# A minibinder against a Dictyostelia stress-response A/B barrel protein

The target is a stress-response A/B barrel domain-containing protein from Dictyostelia.

Target sequence: MSEQSLEHILFMQIKEDTSDTDIKRLTDCMEELKQLPGVLNISFGRNFSDRSGGYNWGYRVLFEKKSDLDFYGPHPIHEKLKAILNEVKSGPPLVCDYLVPKFPFNKY

Starting binder sequence: QTLEIIVSPPITSKVTLDGKDYQVKIYFVEFKDKDDPDKPSKYLEIFFYNLDPNSDDNFIIKIKLN

Backbone model:
Amino acid sequence: MSEQSLEHILFMQIKEDTSDTDIKRLTDCMEELKQLPGVLNISFGRNFSDRSGGYNWGYRVLFEKKSDLDFYGPHPIHEKLKAILNEVKSGPPLVCDYLVPKFPFNKY
Amino acid sequence: QTLEIIVSPPITSKVTLDGKDYQVKIYFVEFKDKDDPDKPSKYLEIFFYNLDPNSDDNFIIKIKLN
Repeated sequence: MSEQSLEHILFMQIKEDTSDTDIKRLTDCMEELKQLPGVLNISFGRNFSDRSGGYNWGYRVLFEKKSDLDFYGPHPIHEKLKAILNEVKSGPPLVCDYLVPKFPFNKY
Repeated sequence: QTLEIIVSPPITSKVTLDGKDYQVKIYFVEFKDKDDPDKPSKYLEIFFYNLDPNSDDNFIIKIKLN
């Protein structure tokens, strides 16, 4: 239903020696992806939890509705992000997708 | 495995198709193998996003240029 939004969350394994320049390549793509229709917010950050399981970065996209993921997935900026991630990853991510009630001003 | 992807700024427009209004974004996309950079794959990718907030009718047209 159009009354639910999608939380698209990845726990990432990124090489410890990844440069600040390569992190910026990732975040530049994420800033462009924020401009896509249906993308309400994107966050990306270092996982500082002592229960990280080796997943040293978190990535979150909040979509206005579930079908917005289908538009985001094949997008060429997303393909570019994945190519950069492939250069710097140390293992596969964990993906967590779930639906939430819509929040009228959930841009954070 | 050693791909570089180059994406143009989009050309953005609005169109009506079969009574439905879309925001359209058009990208020129190059996929370059870093081991063979003189032979990139080139695509035109056209993204149609339905402006009805209750619609899931979005679609993509992808055209290989070379």

All structures and binding outcomes here are computed, and none has been measured.

## The binder's sheet against target Phe71 and Pro76

Trial 1 makes the mutation Y49R in strand 4 of the binder, and it is computed to be unfavorable. In the starting design, binder Tyr49 lies against target Pro37 and Phe71. With arginine there, the model finds no reliable placement for the binder. A flexible, charged side chain is probably a poorer partner than an aromatic ring for this nonpolar patch. The starting sequence remains the working design.

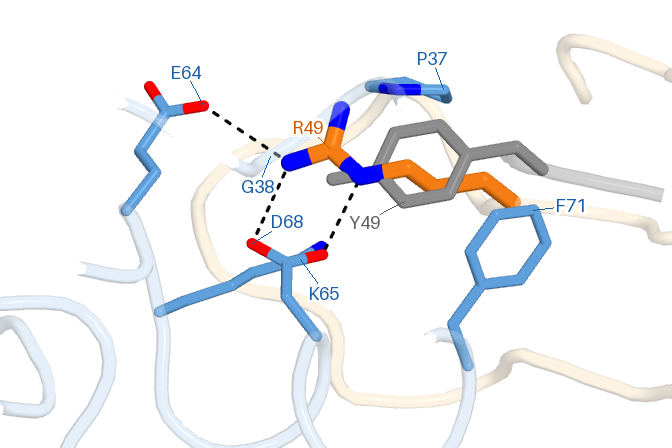
Y49R, with the old side chain in gray, the new one in orange and target residues, including Pro37, Asp68 and Phe71, in blue. Only one of the repeated predictions is pictured each time, with dashes for its possible hydrogen bonds; the description keeps to bonds found in a majority of the models.

Trial 2 combines V7Y, Y27W and F47Y, giving a variant that is less likely to bind, by the model. Beforehand, binder Val7 in strand 1 touches target Pro76 and Ile77. Binder Tyr27 in strand 3 hydrogen-bonds to target His75 and rests on Pro76, while binder Phe47 in strand 4 covers target Phe71, His75 and Pro76. Every replacement is larger, so crowding around the proline is plausible, but the variant has no dependable modelled complex in which to check this.

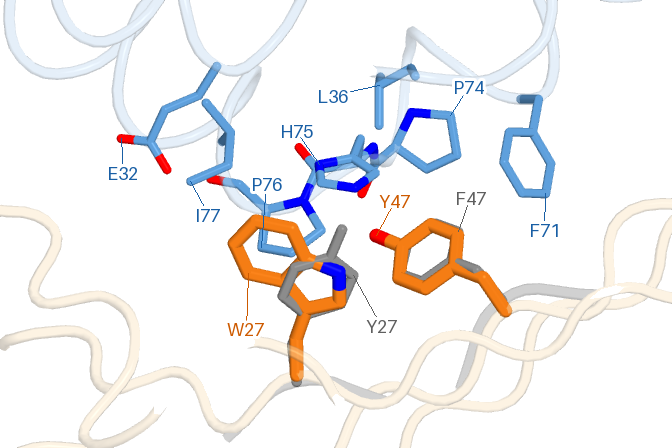
F47Y and Y27W laid onto the working design's pose, with target Phe71, His75, Pro76 and Ile77.

In trial 3, F47Q, Y49I and D56S are together computed to be unfavorable. They remove the aromatic rings that meet target Phe71 and shorten binder Asp56, a loop residue that hydrogen-bonds to target Ser67. The model cannot settle on how the variant sits. Lost nonpolar cover is a reasonable explanation, though no single mutation can be blamed.

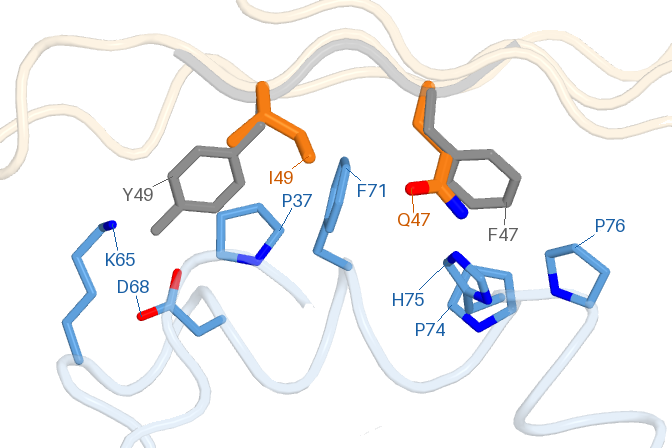
F47Q and Y49I superimposed on the working design's pose, near target Pro37, Phe71, His75 and Pro76.

Trial 4 brings in I5L, V7S and Y27W, and by the model the result is less likely to bind. Binder Ile5 in strand 1 originally lies along a target helix at Glu79, Lys80 and Ala83, with binder Val7 and Tyr27 meeting target Pro76. Leucine changes the branching, serine gives up nonpolar surface, and tryptophan lacks the tyrosine hydroxyl. Any of these could matter, and the new complex is too uncertain to tell them apart. The working design is unchanged.

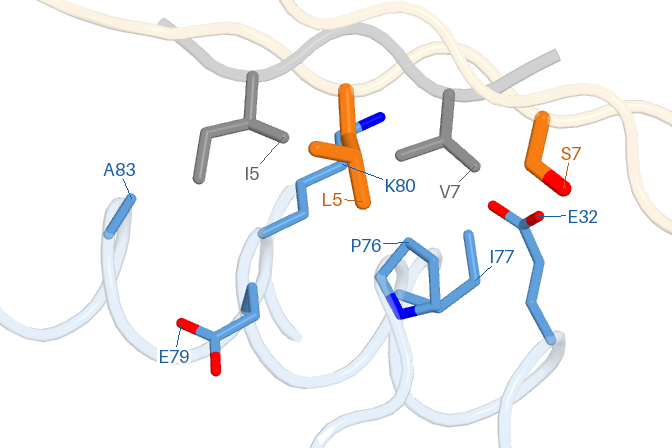
I5L and V7S beside target Pro76, Ile77, Glu79, Lys80 and Ala83.

## Strand 4, its neighbors and the loop near target Ser67

Trial 5 combines F31Y, F47M and D56E, and the set is computed to be strongly favorable. Binder Met47 keeps the contacts that phenylalanine makes with target Phe71, His75 and Pro76. Binder Glu56 exchanges the hydrogen bond to target Ser67 for packing against Lys65 and Ser67. Binder position 31, in strand 3, has no consistent contact before or after.

Flexible methionine may fit the uneven surface better than a rigid ring, and the longer glutamate may benefit from reaching a lysine, but their contributions are not separated. All three mutations enter the working design.

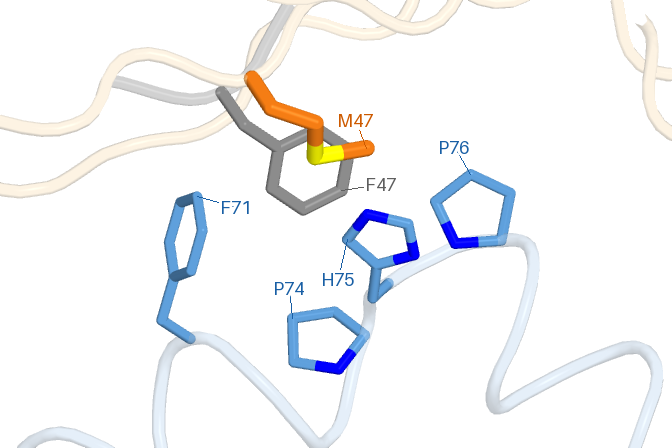
F47M with target Phe71, Pro74, His75 and Pro76.

With E45I, Y49V and E56N, trial 6 is far less likely to bind than the new working design, by the model. Binder Glu45 in strand 4 only grazes target Pro74 and Pro76, whereas isoleucine settles against Pro76. Binder Val49 still reaches target Pro37 and Phe71, and binder Asn56 hydrogen-bonds to target Lys65 but leaves Ser67. Elsewhere, binder Tyr31 gains packing and a hydrogen bond with target Glu79.

New contacts therefore do not guarantee a better prediction. The smaller side chain at 49 or the loss of negative charges may outweigh them, and the mutations are dropped.

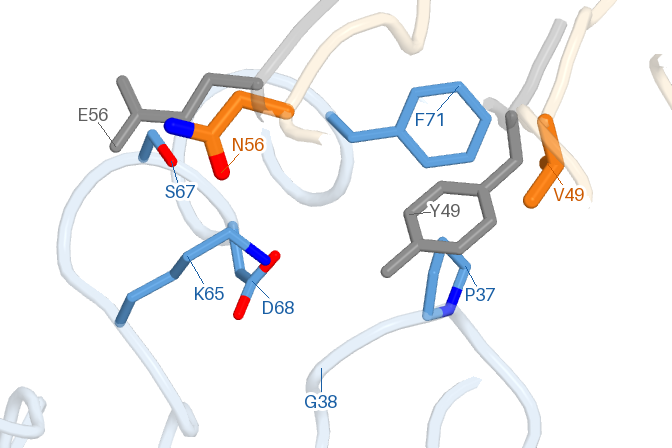
Y49V and E56N near target Pro37, Lys65, Ser67 and Phe71.

Trial 7 makes V7L, Y27M and M47Q, a combination computed to be strongly unfavorable. In the working design, binder Val7 contacts target Pro76, Ile77 and Lys80, binder Tyr27 hydrogen-bonds to target His75, and binder Met47 spans target Phe71, His75 and Pro76. No trustworthy arrangement emerges for the variant. Added bulk at 7, loss of the ring and hydroxyl at 27, and a polar amide at 47 could each disturb the fit around target Pro76.

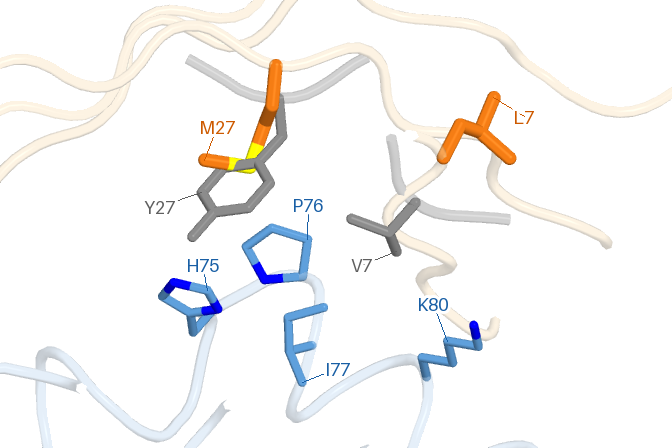
V7L and Y27M laid onto the working design's pose, with target His75, Pro76, Ile77 and Lys80.

Trial 8 introduces V7R, Y49R and E56R. By the model, this binder is much less likely to bind. The original side chains meet the target around Pro76, Phe71 and Lys65, respectively, while the arginine variant cannot be placed with confidence. Long, charged side chains probably suit the nonpolar sites poorly, and binder Arg56 would bring a positive charge toward target Lys65.

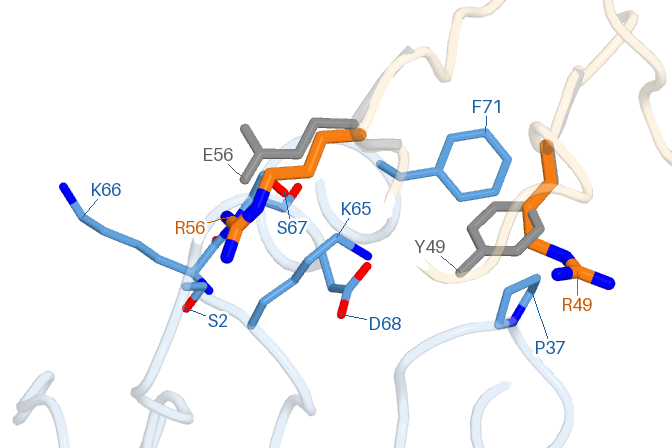
Y49R and E56R overlaid on the working design's pose, near target Pro37, Lys65, Ser67 and Phe71.

Trial 9 makes E45T alone, which is computed to be strongly unfavorable. Binder Glu45 has only marginal contact with target Pro74 and Pro76, yet threonine leaves the model without a convincing complex. The contacts do not explain so large an effect.

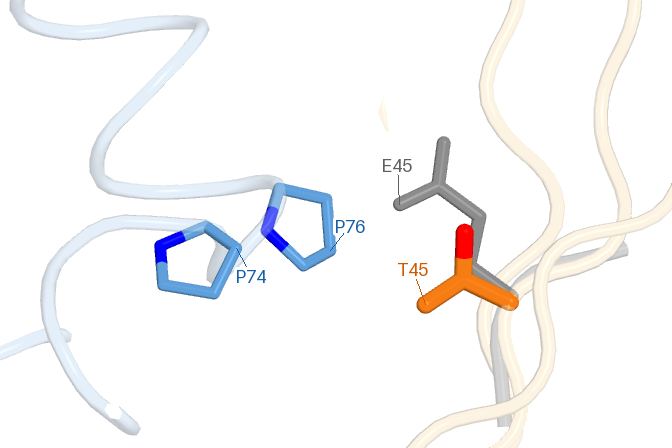
E45T laid onto the working design's pose, beside target Pro74 and Pro76.

In trial 10, Q1K, F48M and N58E make the design far less likely to bind, by the model. The binder also shifts to a different pose. Binder Phe48 in strand 4 originally skims target Phe71, and binder Asn58, in a loop, leans on the same ring. Afterward, binder Met48 meets target Phe11 and Leu94, and binder Glu58 forms a salt bridge with target Arg51. Binder position 1 has no lasting contact in either case. The new contacts belong to another, apparently poorer arrangement, so they cannot be read as additions to the old interface.

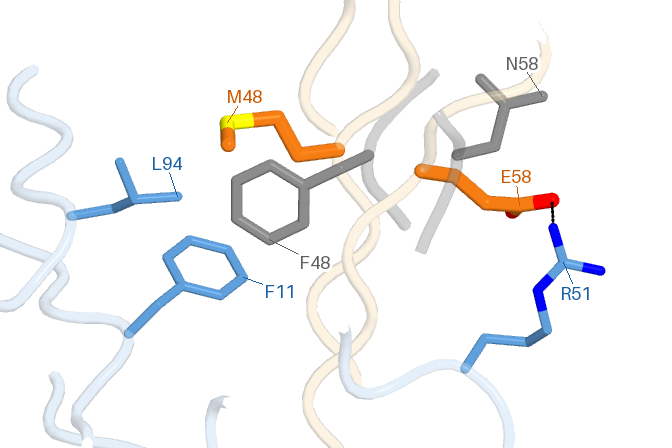
F48M and N58E with target Phe11, Arg51 and Leu94, the old binder laid onto the new pose.

Trial 11 repeats Y49R, now in the working design from trial 5, and the mutation is computed to be strongly unfavorable. Tyrosine rests on target Pro37 and Phe71, and arginine again leaves the binder's position unresolved. The mutations carried forward do not seem to make this ring dispensable.

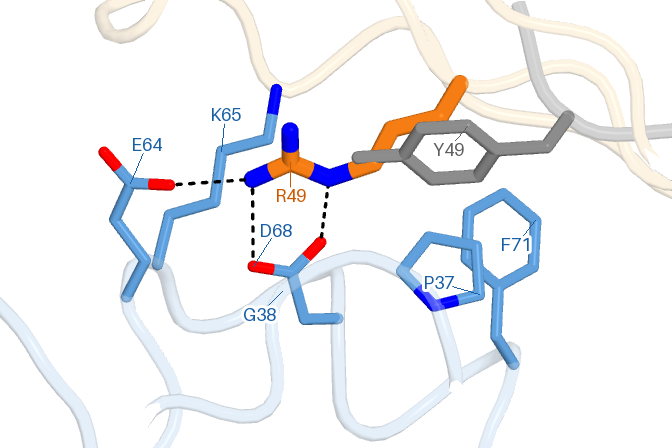
Y49R among target Pro37, Lys65, Asp68 and Phe71.

## Strand 3, the loop after it and the target's Pro37 patch

Trial 12 tests D38S and is computed to be about neutral. Neither aspartate nor serine at this binder loop position keeps in contact with the target, which fits the lack of change. The working design retains Asp38.

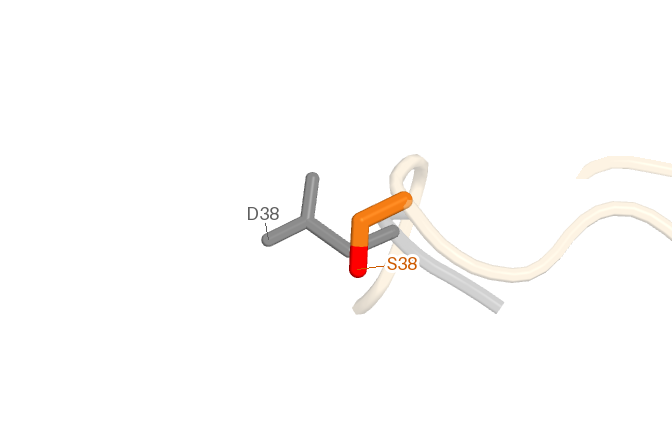
D38S, with no target residue close enough to be drawn.

Trial 13 places K25F in strand 3, and the design becomes far more likely to bind, by the model. Binder Lys25 has no stable target contact, whereas phenylalanine lies against target Pro37 and Phe71, the patch that binder Tyr49 also covers. The likely benefit is fuller burial of these nonpolar rings.

Other contacts shift as well. Binder Asn54 gains a hydrogen bond to the backbone of target Met1, binder Ile60 loses touch with target Pro74, and binder Lys34 comes near the similarly charged target Arg25. The predicted gain survives these possible costs, and K25F joins the working design.

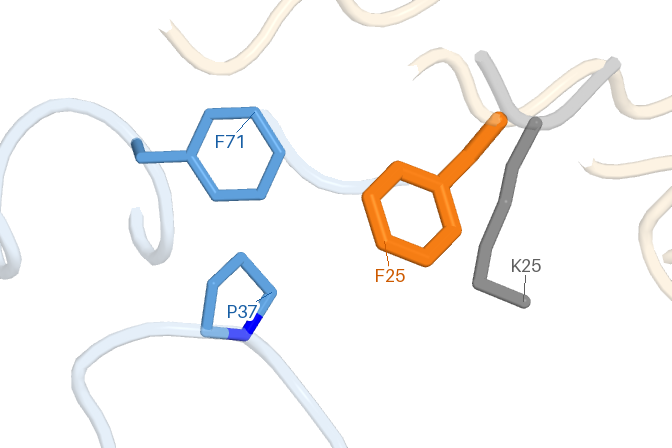
K25F beside target Pro37 and Phe71.

Trial 14 applies Y49R with binder Phe25 present, and it is computed to be strongly unfavorable. Here binder Tyr49 both contacts target Pro37 and Phe71 and hydrogen-bonds to target Lys65 and Asp68. Arginine stays against the nonpolar patch but replaces the hydrogen bonds with a salt bridge to Asp68. Binder Asn54 also loses its bond to target Met1, and binder Asn58 comes away from target Phe71.

The salt bridge apparently cannot make up for tyrosine's flat ring and hydroxyl or for the disturbed loop. This agrees with the poor predictions for arginine in the earlier backgrounds, and Tyr49 stays.

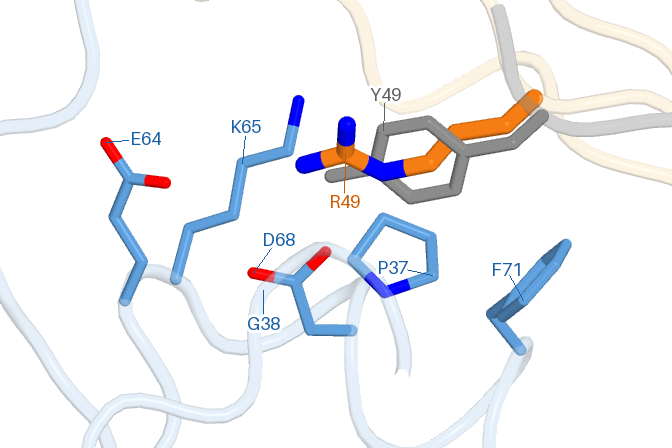
Y49R with target Pro37, Gly38, Lys65, Asp68 and Phe71.

In trial 15, D35K leaves the design about as likely to bind, by the model. This binder loop position has no persistent target contact with either charge. Neighboring binder Lys34 is no longer close to target Arg25, but no benefit follows, suggesting that this pairing of like charges costs little. The mutation is not kept.

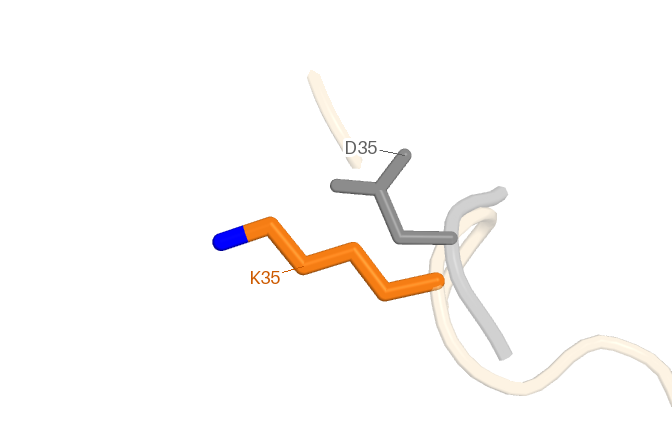
D35K, with no target residue within drawing distance.

## The binder's N-terminus and the rim of the interface

Trial 16 makes T2G, which is computed to be strongly unfavorable. Binder Thr2, just ahead of strand 1, does not regularly touch the target, yet the glycine variant has no well-defined place on it. Glycine might loosen the start of the strand, but the contacts offer no explanation.

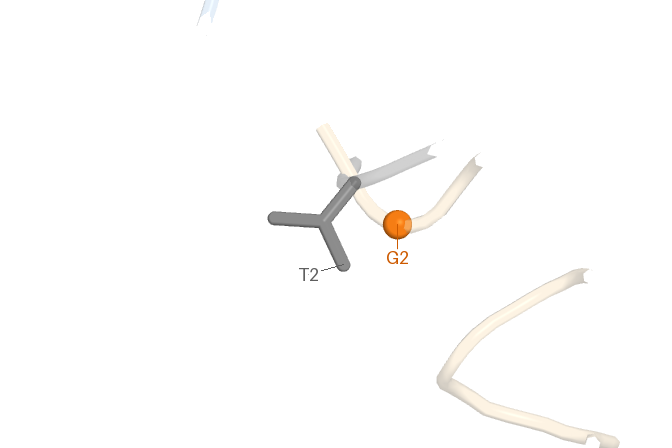
T2G laid onto the working design's pose, with no target residue near enough to be drawn.

The L3V mutation of trial 17 is computed to be roughly neutral. Binder Leu3 in strand 1 brushes target Ala83 and Glu87, and the shorter valine brushes only Ala83. Such light contact seems to contribute little, and the working design keeps leucine.

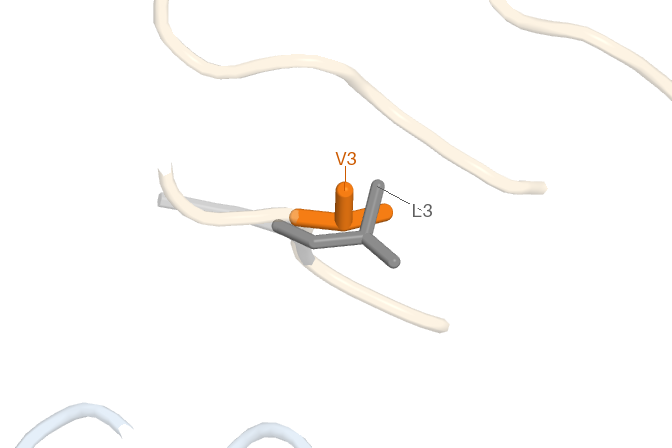
L3V, with no target residue close enough to appear.

Trial 18 tests E45K, and by the model the variant is far less likely to bind. Binder Glu45 scarcely reaches target Pro76, and with lysine no reliable complex is predicted. Isoleucine, threonine and lysine all remove the negative charge here, and all appear in much poorer variants, although isoleucine comes with other mutations. A role for the glutamate in overall electrostatics or in the binder's own structure is possible, but the contacts do not establish one.

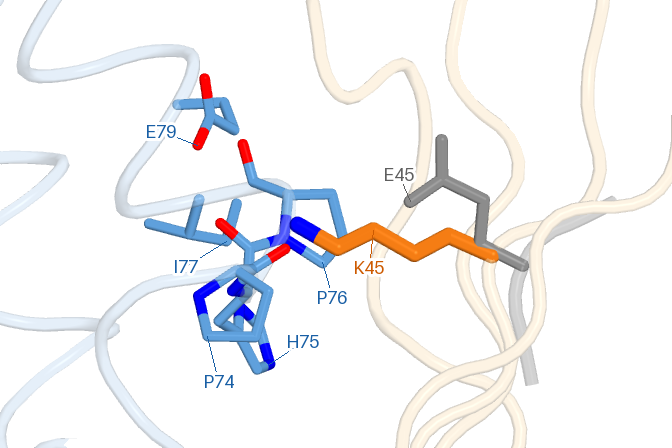
E45K superimposed on the working design's pose, near target Pro74, His75, Pro76 and Glu79.

## The whole interface

The best design overall is the working design from trial 13, carrying K25F, F31Y, F47M and D56E. By the model, it is far more likely to bind than the starting binder, and its interface is predicted with confidence.

Final binder sequence: QTLEIIVSPPITSKVTLDGKDYQVFIYFVEYKDKDDPDKPSKYLEIMFYNLDPNSEDNFIIKIKLN

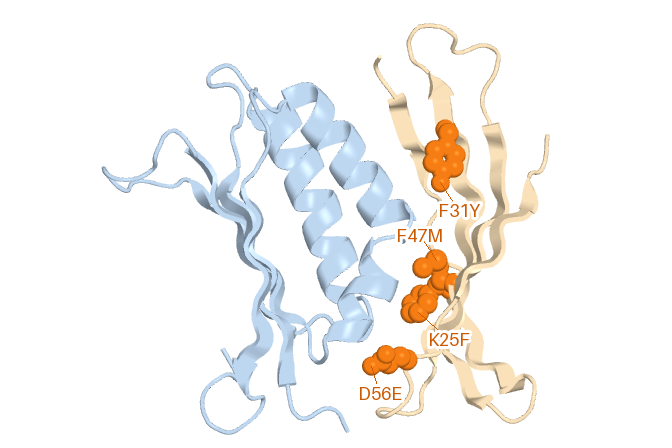
The final complex, with the target in pale blue, the binder in pale orange and the side chains that differ from the start as orange spheres.

The predictions favor a binder that covers target Pro37 and Phe71 with aromatic side chains. The clearest evidence is for binder Phe25 and Tyr49, each tested by a single mutation, with the tyrosine also hydrogen-bonding to target Lys65 and Asp68.

Along target Pro74 to Ile77, they favor compact or adaptable nonpolar side chains, as in binder Val7, Val29 and Met47, together with binder Tyr27 bonding to target His75. Binder Ile5 continues the contact along the target helix, and binder Lys34 forms a salt bridge with target Glu87. On the other flank, binder Pro53 and Asn54 meet target Met1, binder Glu56 meets target Ser67, and binder Asn58 meets target Phe71. These preferences are less certain, because the positions are changed only in groups or not at all.

The predictions argue against arginine at binder position 49, even when it gains a salt bridge, and against combinations that put bulkier or more polar side chains around target Pro76. They tolerate the substitutions tried at binder positions 3, 35 and 38, but they favor keeping binder Thr2 and Glu45, however little those residues touch the target.